# Mutations in a minibinder against a bacterial PH domain-containing protein

The target was a bacterial PH domain-containing protein.

Target sequence: MALRDKMRESAQPFLSPGETITQVIGAQTASQYVAAFAGVFVFLGLNRYRILAVTSHRILVLDAGPASMKKARSVVTELPRATRLGPGTGVWHVLPVANEKLRIHRRFFKDIEAADAVLAGR

Starting binder sequence: NFLLKIKIFDYFYDLTMEIKFDVEEPPDGKERLKEKLERLRERASGPLREFVERVLELIERHKGEDEDTFKINLFIAAMAYVKEVVAAAS

Predicted starting complex, target first:
């Protein structure tokens, strides 16, 4: 099962009845420069993986824990569906959410673009 | 200088993250990654070649290990090597 399929499946319990996921977007919360300047073990202790589940109604920000972005564990917050997620450029896109920064790898830029395309005409 | 050190760190950090994603590609993620890295080793020199050789050794040493444990071990090993490269650049 591909990574996005695992993420999507794990997010299902957090949805309302009739709510469907259109994109899943992986993110991490710690800066790479924590690893560079404070050390790898400080980075491993601070970092959390997040899943952005873009749904028919909203964007759920889900915690996936410290090891990988495969499995949603709990709801951190939600964003209005109208929230623009990109555009993403380079290797990492930084999206501020509440009191943290979500660092989104370019592997998910197509998912960000697809989610934002629904907002076209604004 | 400081900017060079940041560029070196960013390069290897980004490469490490690409490798972590490649491991998760079904059905043969580690095998496809191994082939990709062997091709890169043929073209690489210096720190990049040594980095690739170390990752290939990790793949072989940990071939029975689950993906999440492998990715953590990869990150620890990769960052340790990158610190050596950055230190040598000063």
């Amino acid at each position: 099962m591909a990574l996005r399929d695992k993420m999507r499946e794990s997010a299902q319990p957090f949805l309302s009845p009739g709510e469907t996921i259109t994109q899943v977007i992986g993110a991490q919360t710690a800066s790479q420069y924590v690893a560079a300047f404070a050390g790898v073990f400080v980075f491993l202790g601070l970092n959390r993986y997040r899943i952005l589940a873009v749904t028919s109604h909203r964007i759920l920000v889900l915690d996936a824990g410290p090891a990988s972005m495969k499995k949603a564990r709990s709801v951190v917050t939600e964003l209005p569906r109208a929230t623009r997620l990109g555009p993403g450029t380079g290797v990492w896109h930084v999206l501020p959410v509440a009191n943290e920064k979500l660092r989104i790898h370019r592997r998910f830029f197509k998912d960000i673009e697809a989610a934002d395309a629904v907002l076209a005409g604004r | 200088n400081f900017l060079l050190k940041i560029k070196i760190f960013d390069y290897f950090y980004d490469l490490t993250m690409e490798i972590k994603f490649d491991v998760e590609e079904p059905p043969d993620g580690k095998e496809r990654l191994k082939e990709k890295l062997e091709r890169l080793r043929e073209r690489a020199s210096g720190p990049l070649r040594e980095f690739v050789e170390r990752v290939l050794e990790l793949i072989e040493r940990h071939k029975g290990e689950d993906e999440d444990t492998f990715k953590i071990n990869l990150f620890i090993a990769a960052m340790a090597y990158v610190k050596e490269v950055v230190a040598a650049a000063s």

All structures and outcomes were computed predictions, and none was confirmed by experiment.

## 1. Positions 68 and 75

The first mutant changed D to G at position 68 and F to Y at position 75, both in binder helix 4. D68 had formed a salt bridge with target K70, and F75 had rested against target V40, F43 and L44. Predicted binding was much weaker than for the starting design, which remained the running best. No reliable pose emerged. Glycine may have loosened the helix, or the hydroxyl may have suited the nonpolar patch poorly.

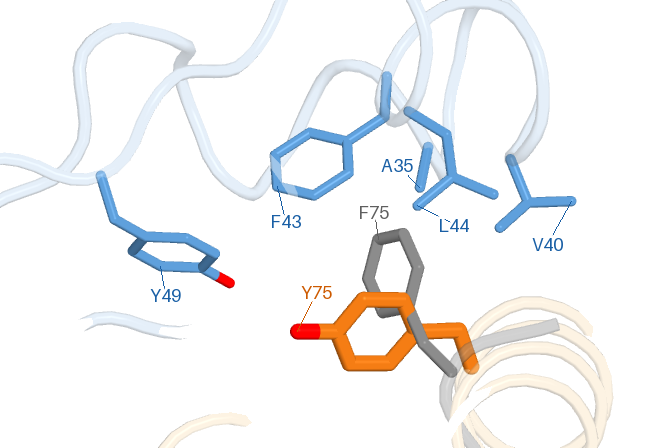
F to Y at position 75 near target V40, F43 and L44, with the old side chain gray, the new one orange and target residues blue. In every panel, a dashed line is a polar contact in that particular model; the text goes by what most predictions agree on, which may be fewer bonds.

## 2. Positions 9 and 21

In helix 1, F to Y at position 9 accompanied F to W at position 21. F9 had touched target Q32, A35 and A36, and F21 target L3, M69, H105, R107 and F108. The pair was predicted to impair binding severely. Y9 hydrogen-bonded to the target's Q32 backbone, but W21 lost target F108, and binder F2 and I6 left target F37. The larger rings may have displaced the helix.

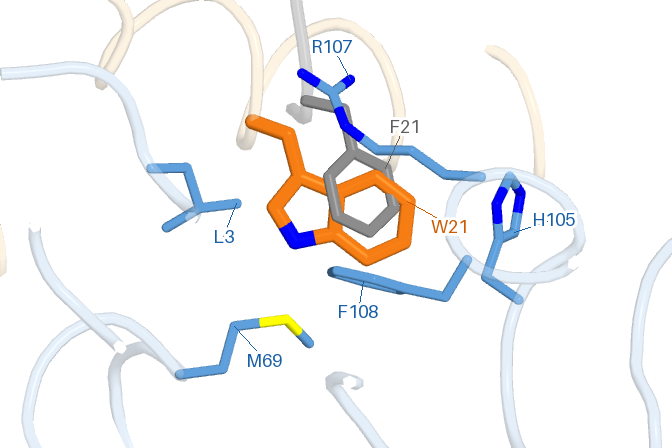
F to W at position 21 among target L3, M69, H105, R107 and F108.

## 3. Positions 24 and 76

This mutant carried E to L at position 24 and I to F at position 76. E24, in helix 1, had grazed target L3 and K70, while I76, in helix 4, had contacted target F41 and L44. Predicted binding was far weaker. F76 additionally reached target V40, L24 remained peripheral, and binder P26 lost target A2. These small shifts did not explain the drop.

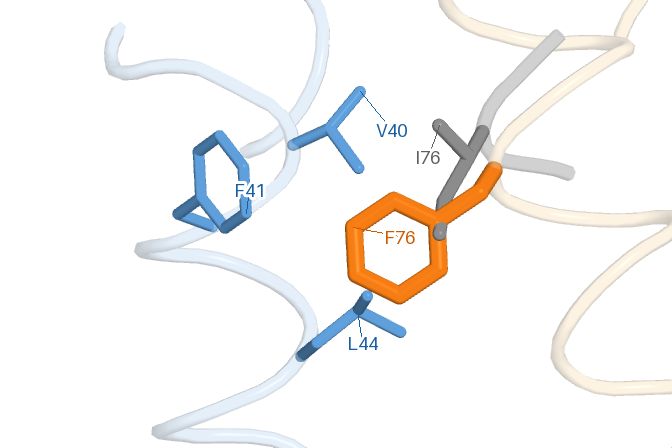
I to F at position 76 beside target V40, F41 and L44.

## 4. Positions 21 and 26

F to Y at position 21 was combined with P to M at position 26. F21 had occupied the site around target M69, H105 and R107, and the loop residue P26 had touched target A2. Predicted binding was stronger, and this mutant became the running best. Y21 replaced binder Y13 as the hydrogen-bond partner of target Q28, while M26 only brushed target A2. Binder E25 gained a backbone hydrogen bond with target L3, perhaps because removing proline freed the neighboring chain. Either mutation could have been responsible.

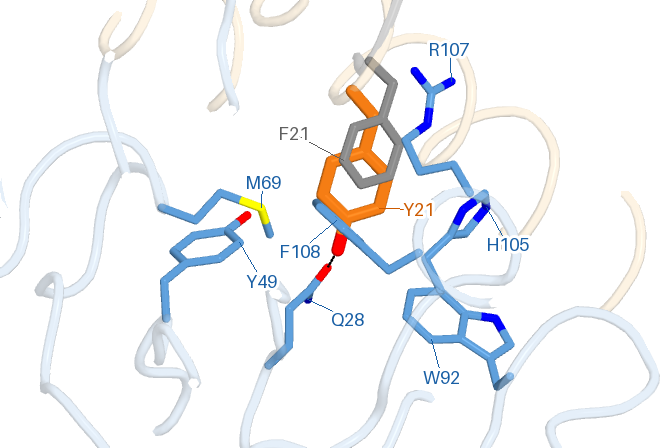
F to Y at position 21 near target Q28, M69, H105 and R107.

## 5. Positions 14, 25 and 27

The mutations were D to E at position 14, E to M at position 25 and P to V at position 27. D14 had hydrogen-bonded to target W92, E25 had bonded to target L3 and R107, and P27 had touched target M1. Together they were predicted to impair binding greatly. E14 lost its hydrogen bond, V27 disengaged, and M25 merely leaned on target L3, R107 and F108. Binder K36 also approached target R107, suggesting uncompensated positive charge.

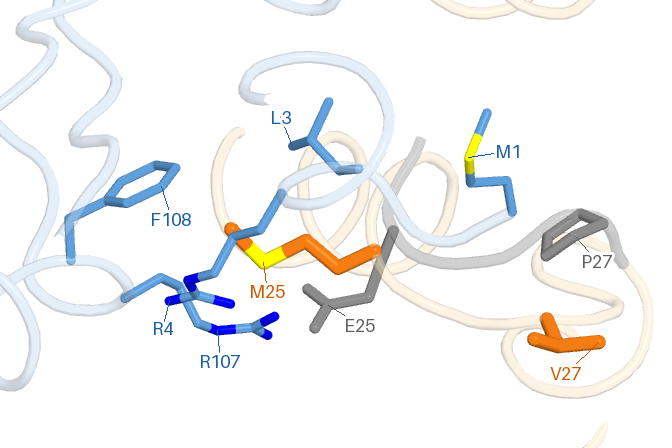
E to M at position 25 and P to V at position 27 near target M1, L3 and R107.

## 6. Positions 24 and 68

Next came E to F at position 24 and D to N at position 68. E24 now lay against target L3, and D68 contacted target A67 and K70. Predicted binding was much weaker. The complex could not be modelled confidently, leaving the roles of added bulk and lost charge unresolved.

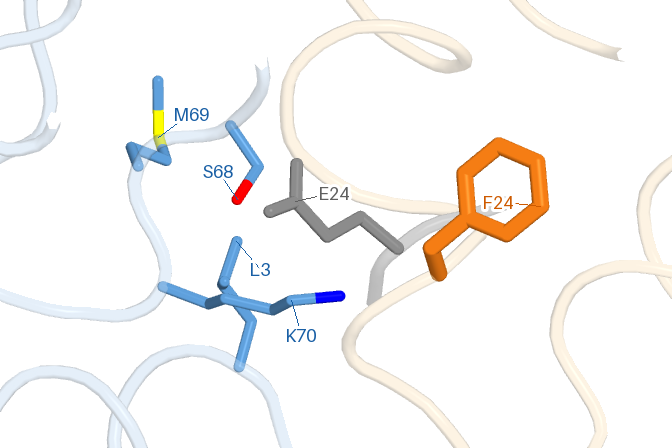
E to F at position 24, laid onto the earlier design's pose near target L3, S68, M69 and K70.

## 7. Positions 10 and 25

Helix 1 received D to N at position 10 and E to K at position 25. D10 had hydrogen-bonded to target Q32 and Y33, and E25 had paired with target R107. The mutant was predicted to bind far more weakly. N10 preserved those hydrogen bonds, whereas K25 barely reached the target. Charge reversal beside an arginine was the likelier cause.

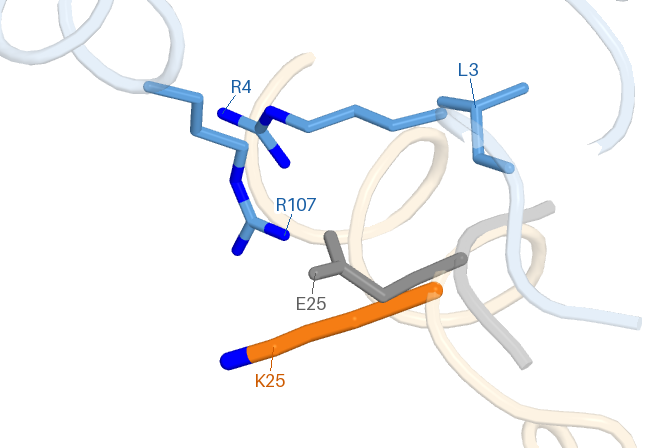
E to K at position 25 near target L3, R4 and R107.

## 8. Positions 17, 72 and 75

This mutant combined M to L at position 17, I to M at position 72 and F to V at position 75. M17 had touched target F43 and W92, I72 had skimmed target L44, and F75 had covered target V40, F43 and L44. A large loss of binding was predicted. No dependable pose was obtained, though the shorter L17 and V75 may have left target F43 poorly covered.

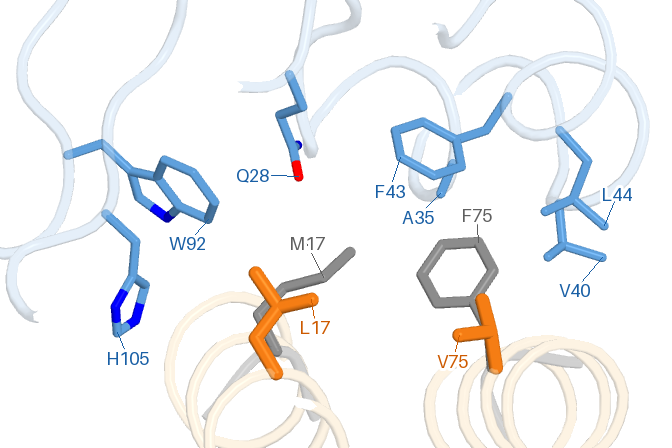
M to L at position 17 and F to V at position 75 near target V40, F43, L44 and W92.

## 9. Positions 21 and 24

Y to Q at position 21 was paired with E to D at position 24. Y21 had contacted target Q28, M69, H105 and R107, and E24 target L3. Predicted binding weakened sharply. Q21 touched only target L3 and R107, while D24 turned toward target K6, S68 and K70. Binder E18 lost its salt bridge with target R106. Glutamine was probably too polar to replace the ring's packing.

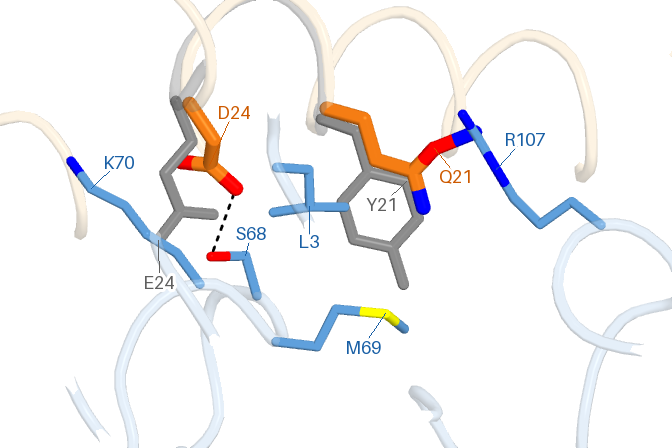
Y to Q at position 21 and E to D at position 24 near target L3, M69, K70 and R107, with the old binder laid onto the new pose.

## 10. Positions 22 and 27

The mutations were D to E at position 22 and P to N at position 27. D22 had formed a salt bridge with target R107, and the loop residue P27 had met target M1. They were predicted to impair binding. N27 hydrogen-bonded to the target's M1 backbone, but neither E22 nor binder E18 held target R107 in a salt bridge. Side-chain length apparently mattered alongside charge.

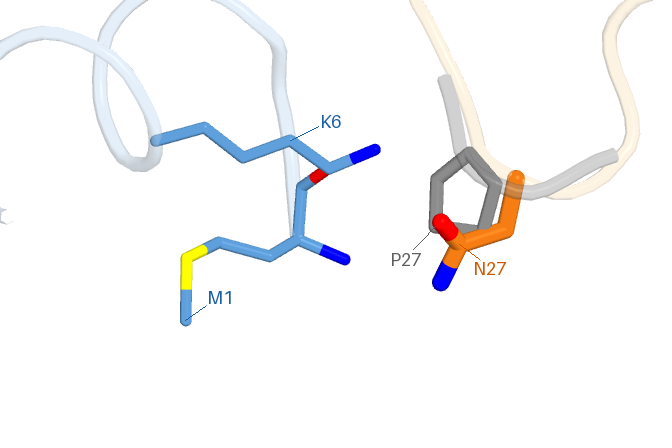
P to N at position 27 near target M1 and K6.

## 11. Positions 13 and 31

Y to F at position 13 came with E to R at position 31. Y13 had lain against target Q32, F43 and W92, whereas E31, in helix 2, had no lasting target contact. Predicted binding was weaker. R31 likewise stayed off the target, and F13 lost target W92, which pointed tentatively to the missing hydroxyl.

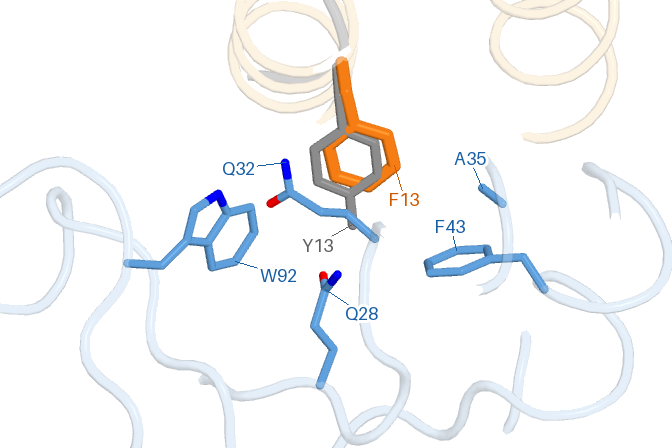
Y to F at position 13 near target Q32, F43 and W92.

## 12. Positions 22 and 75

This mutant introduced D to R at position 22 and F to M at position 75. D22 had paired with target R107, and F75 had covered target V40, F43 and L44. The combination was predicted to impair binding. M75 kept those partners, but R22 made no stable contact, and binder E18 again lost its salt bridge with target R107. Disrupted charge pairing was a plausible cause.

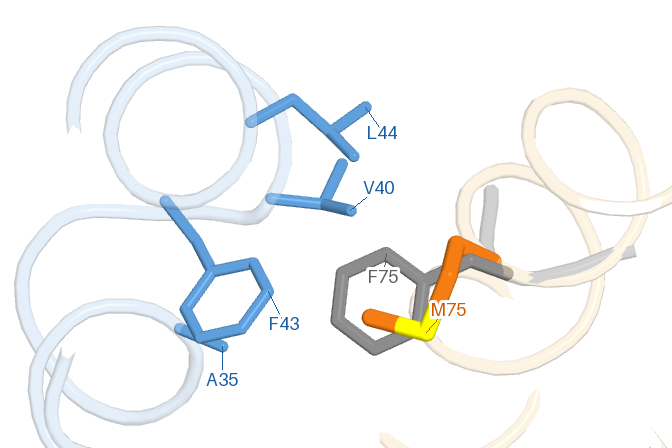
F to M at position 75 beside target V40, F43 and L44.

## 13. Positions 21 and 68

Y to F at position 21 was tested with D to L at position 68. Y21 had hydrogen-bonded to target Q28, and D68 had paired with target K70. Predicted binding was far weaker. Both interactions disappeared, as did the salt bridge between binder E18 and target R106. F21 reached target W92 and L68 stayed on target A67, but this packing apparently did not compensate.

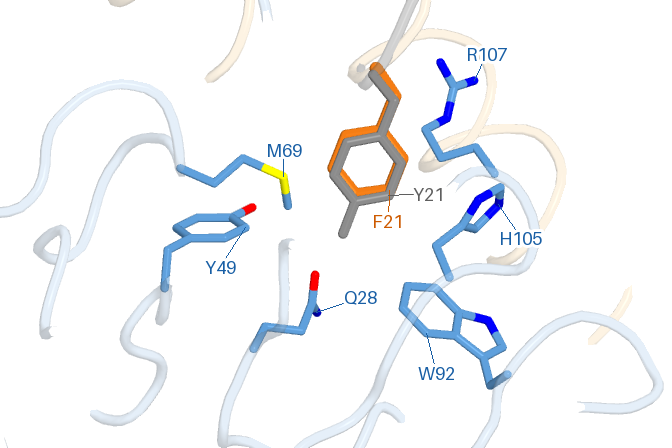
Y to F at position 21 near target Q28, M69, W92, H105 and R107.

## 14. Positions 13, 14 and 18

Helix 1 carried Y to F at position 13, D to N at position 14 and E to D at position 18. Y13 and D14 had both contacted target W92, and E18 had bonded to target H105, R106 and R107. Weaker binding was predicted. N14 retained the aspartate's contacts, but F13 again lost target W92. D18 formed a salt bridge with target R106 alone, probably being too short to span both arginines.

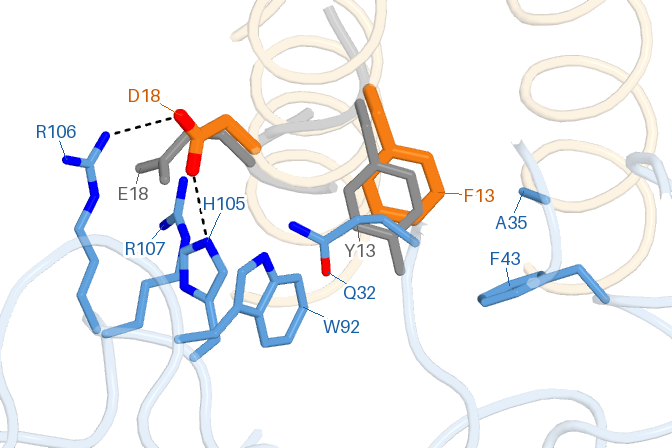
Y to F at position 13 and E to D at position 18 near target W92, H105, R106 and R107.

## 15. Positions 25, 68 and 76

The mutations were E to Q at position 25, D to Y at position 68 and I to L at position 76. E25 and D68 had paired with target R107 and K70, respectively, and I76 had touched target F41 and L44. They were predicted to impair binding heavily. Removing both acids may have contributed, but the pose was too uncertain to tell.

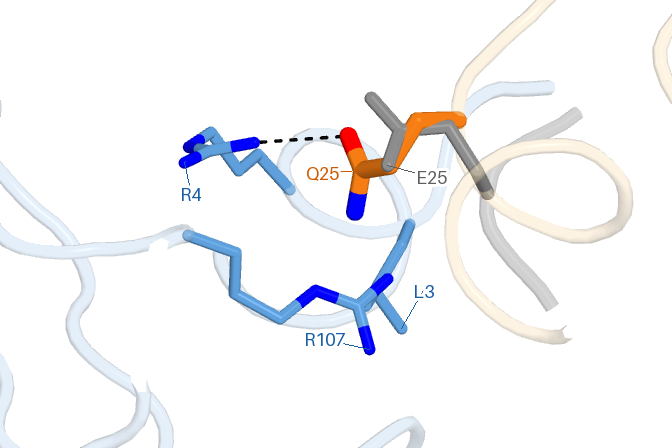
E to Q at position 25 near target L3, R4 and R107.

## 16. Positions 2 and 68

F to I at position 2 accompanied D to T at position 68. F2, at the start of helix 1, had touched target F37, and D68 target A67 and K70. Predicted binding was essentially unchanged, and mutant 4 remained the running best. I2 left the target and T68 only grazed target A67, suggesting that the F37 packing and this salt bridge were both dispensable.

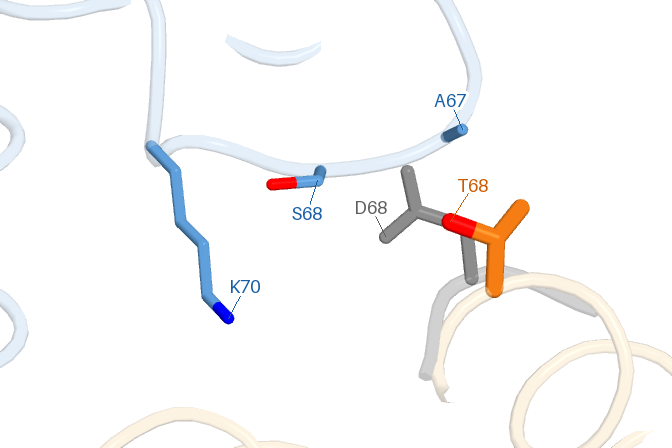
D to T at position 68 near target A67, S68 and K70.

## 17. Positions 6, 13 and 24

This mutant combined I to M at position 6, Y to W at position 13 and E to L at position 24. I6 had touched target Y33 and F37, Y13 target Q32, F43 and W92, and E24 target L3. Predicted binding was weaker. Those partners were retained, and W13 hydrogen-bonded to target Q32. However, binder Y21 lost target Q28 and binder E67 lost target K70, possibly because tryptophan shifted the fit.

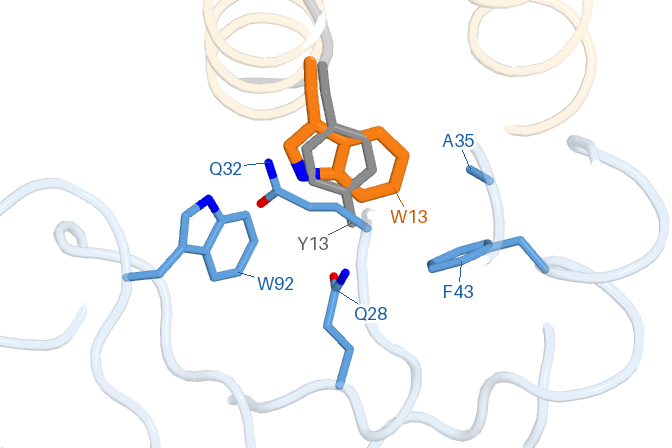
Y to W at position 13 near target Q28, Q32, F43 and W92.

## 18. Positions 9 and 18

F to L at position 9 was paired with E to R at position 18. F9 had rested on target Q32, A35 and A36, and E18 had bridged target R106 and R107. The pair was predicted to impair binding severely. L9 traded target A35 for Y33. R18 lost the salt bridges and sat near target R106, making repulsion a likely contributor.

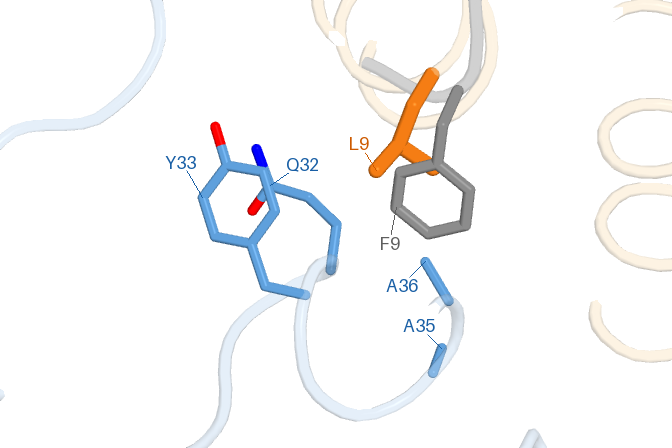
F to L at position 9 beside target Q32, Y33, A35 and A36.

## 19. Positions 21, 24 and 71

The mutations were Y to L at position 21, E to Q at position 24 and K to L at position 71. Y21 had contacted target Q28, M69, H105 and R107, E24 had touched target L3, and K71, in helix 4, had grazed target A67 and S68. They were predicted to improve binding, giving a new running best. L21 preserved the packing, while binder Y13 took back the hydrogen bond to target Q28. Q24 added a hydrogen bond to the target's M69 backbone. L71 stayed peripheral, but binder I72 gained target A67. A compact nonpolar residue beside an amide may have fitted better, although no mutation was isolated.

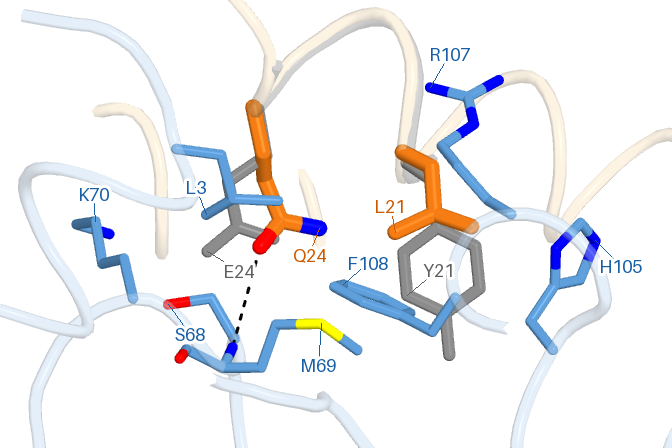
Y to L at position 21 and E to Q at position 24 near target L3, M69, H105 and R107.

## Final design and target preferences

Mutant 19 was the best design overall, with a confidently modelled interface and much stronger predicted binding than the starting design. It retained M26 from mutant 4 and added L21, Q24 and L71.

Final binder sequence: NFLLKIKIFDYFYDLTMEIKLDVQEMPDGKERLKEKLERLRERASGPLREFVERVLELIERHKGEDEDTFLINLFIAAMAYVKEVVAAAS

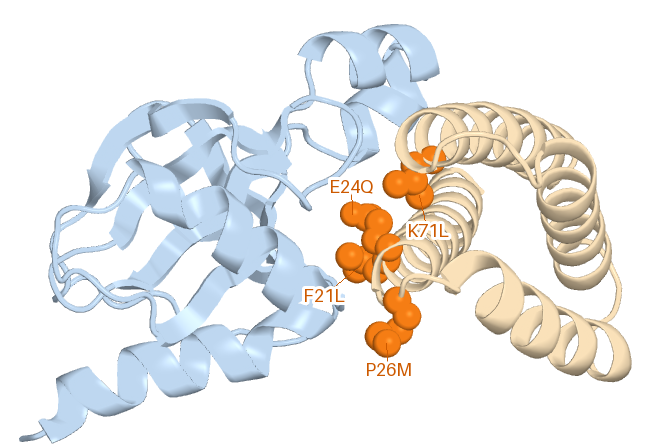
The final complex, with the target pale blue, the binder pale orange and side chains that differ from the start as orange spheres.

Because every mutant carried several mutations, preferences at single positions remained inferences. In binder helix 1, the predictions favored F9 against target A35 and A36, hydrogen-bonding groups at positions 10 and 14 for target Q32, Y33 and W92, and tyrosine at position 13 between target Q28 and W92. Position 21 suited leucine or tyrosine against target M69, H105 and R107, and position 24 suited glutamine near the target's M69 backbone.

The predictions also favored the acids E18, D22 and E25 around target R106 and R107, although E25 kept only its backbone bond to target L3 in the final design. In helix 4, nonpolar F75, I76 and M79 covered target V40, F41, F43 and L44. Binder positions 2 and 68 tolerated isoleucine and threonine together.

The predictions argued against positive charge facing the target's arginines, altered acid length at binder positions 18 and 22, and tryptophan at positions 13 and 21.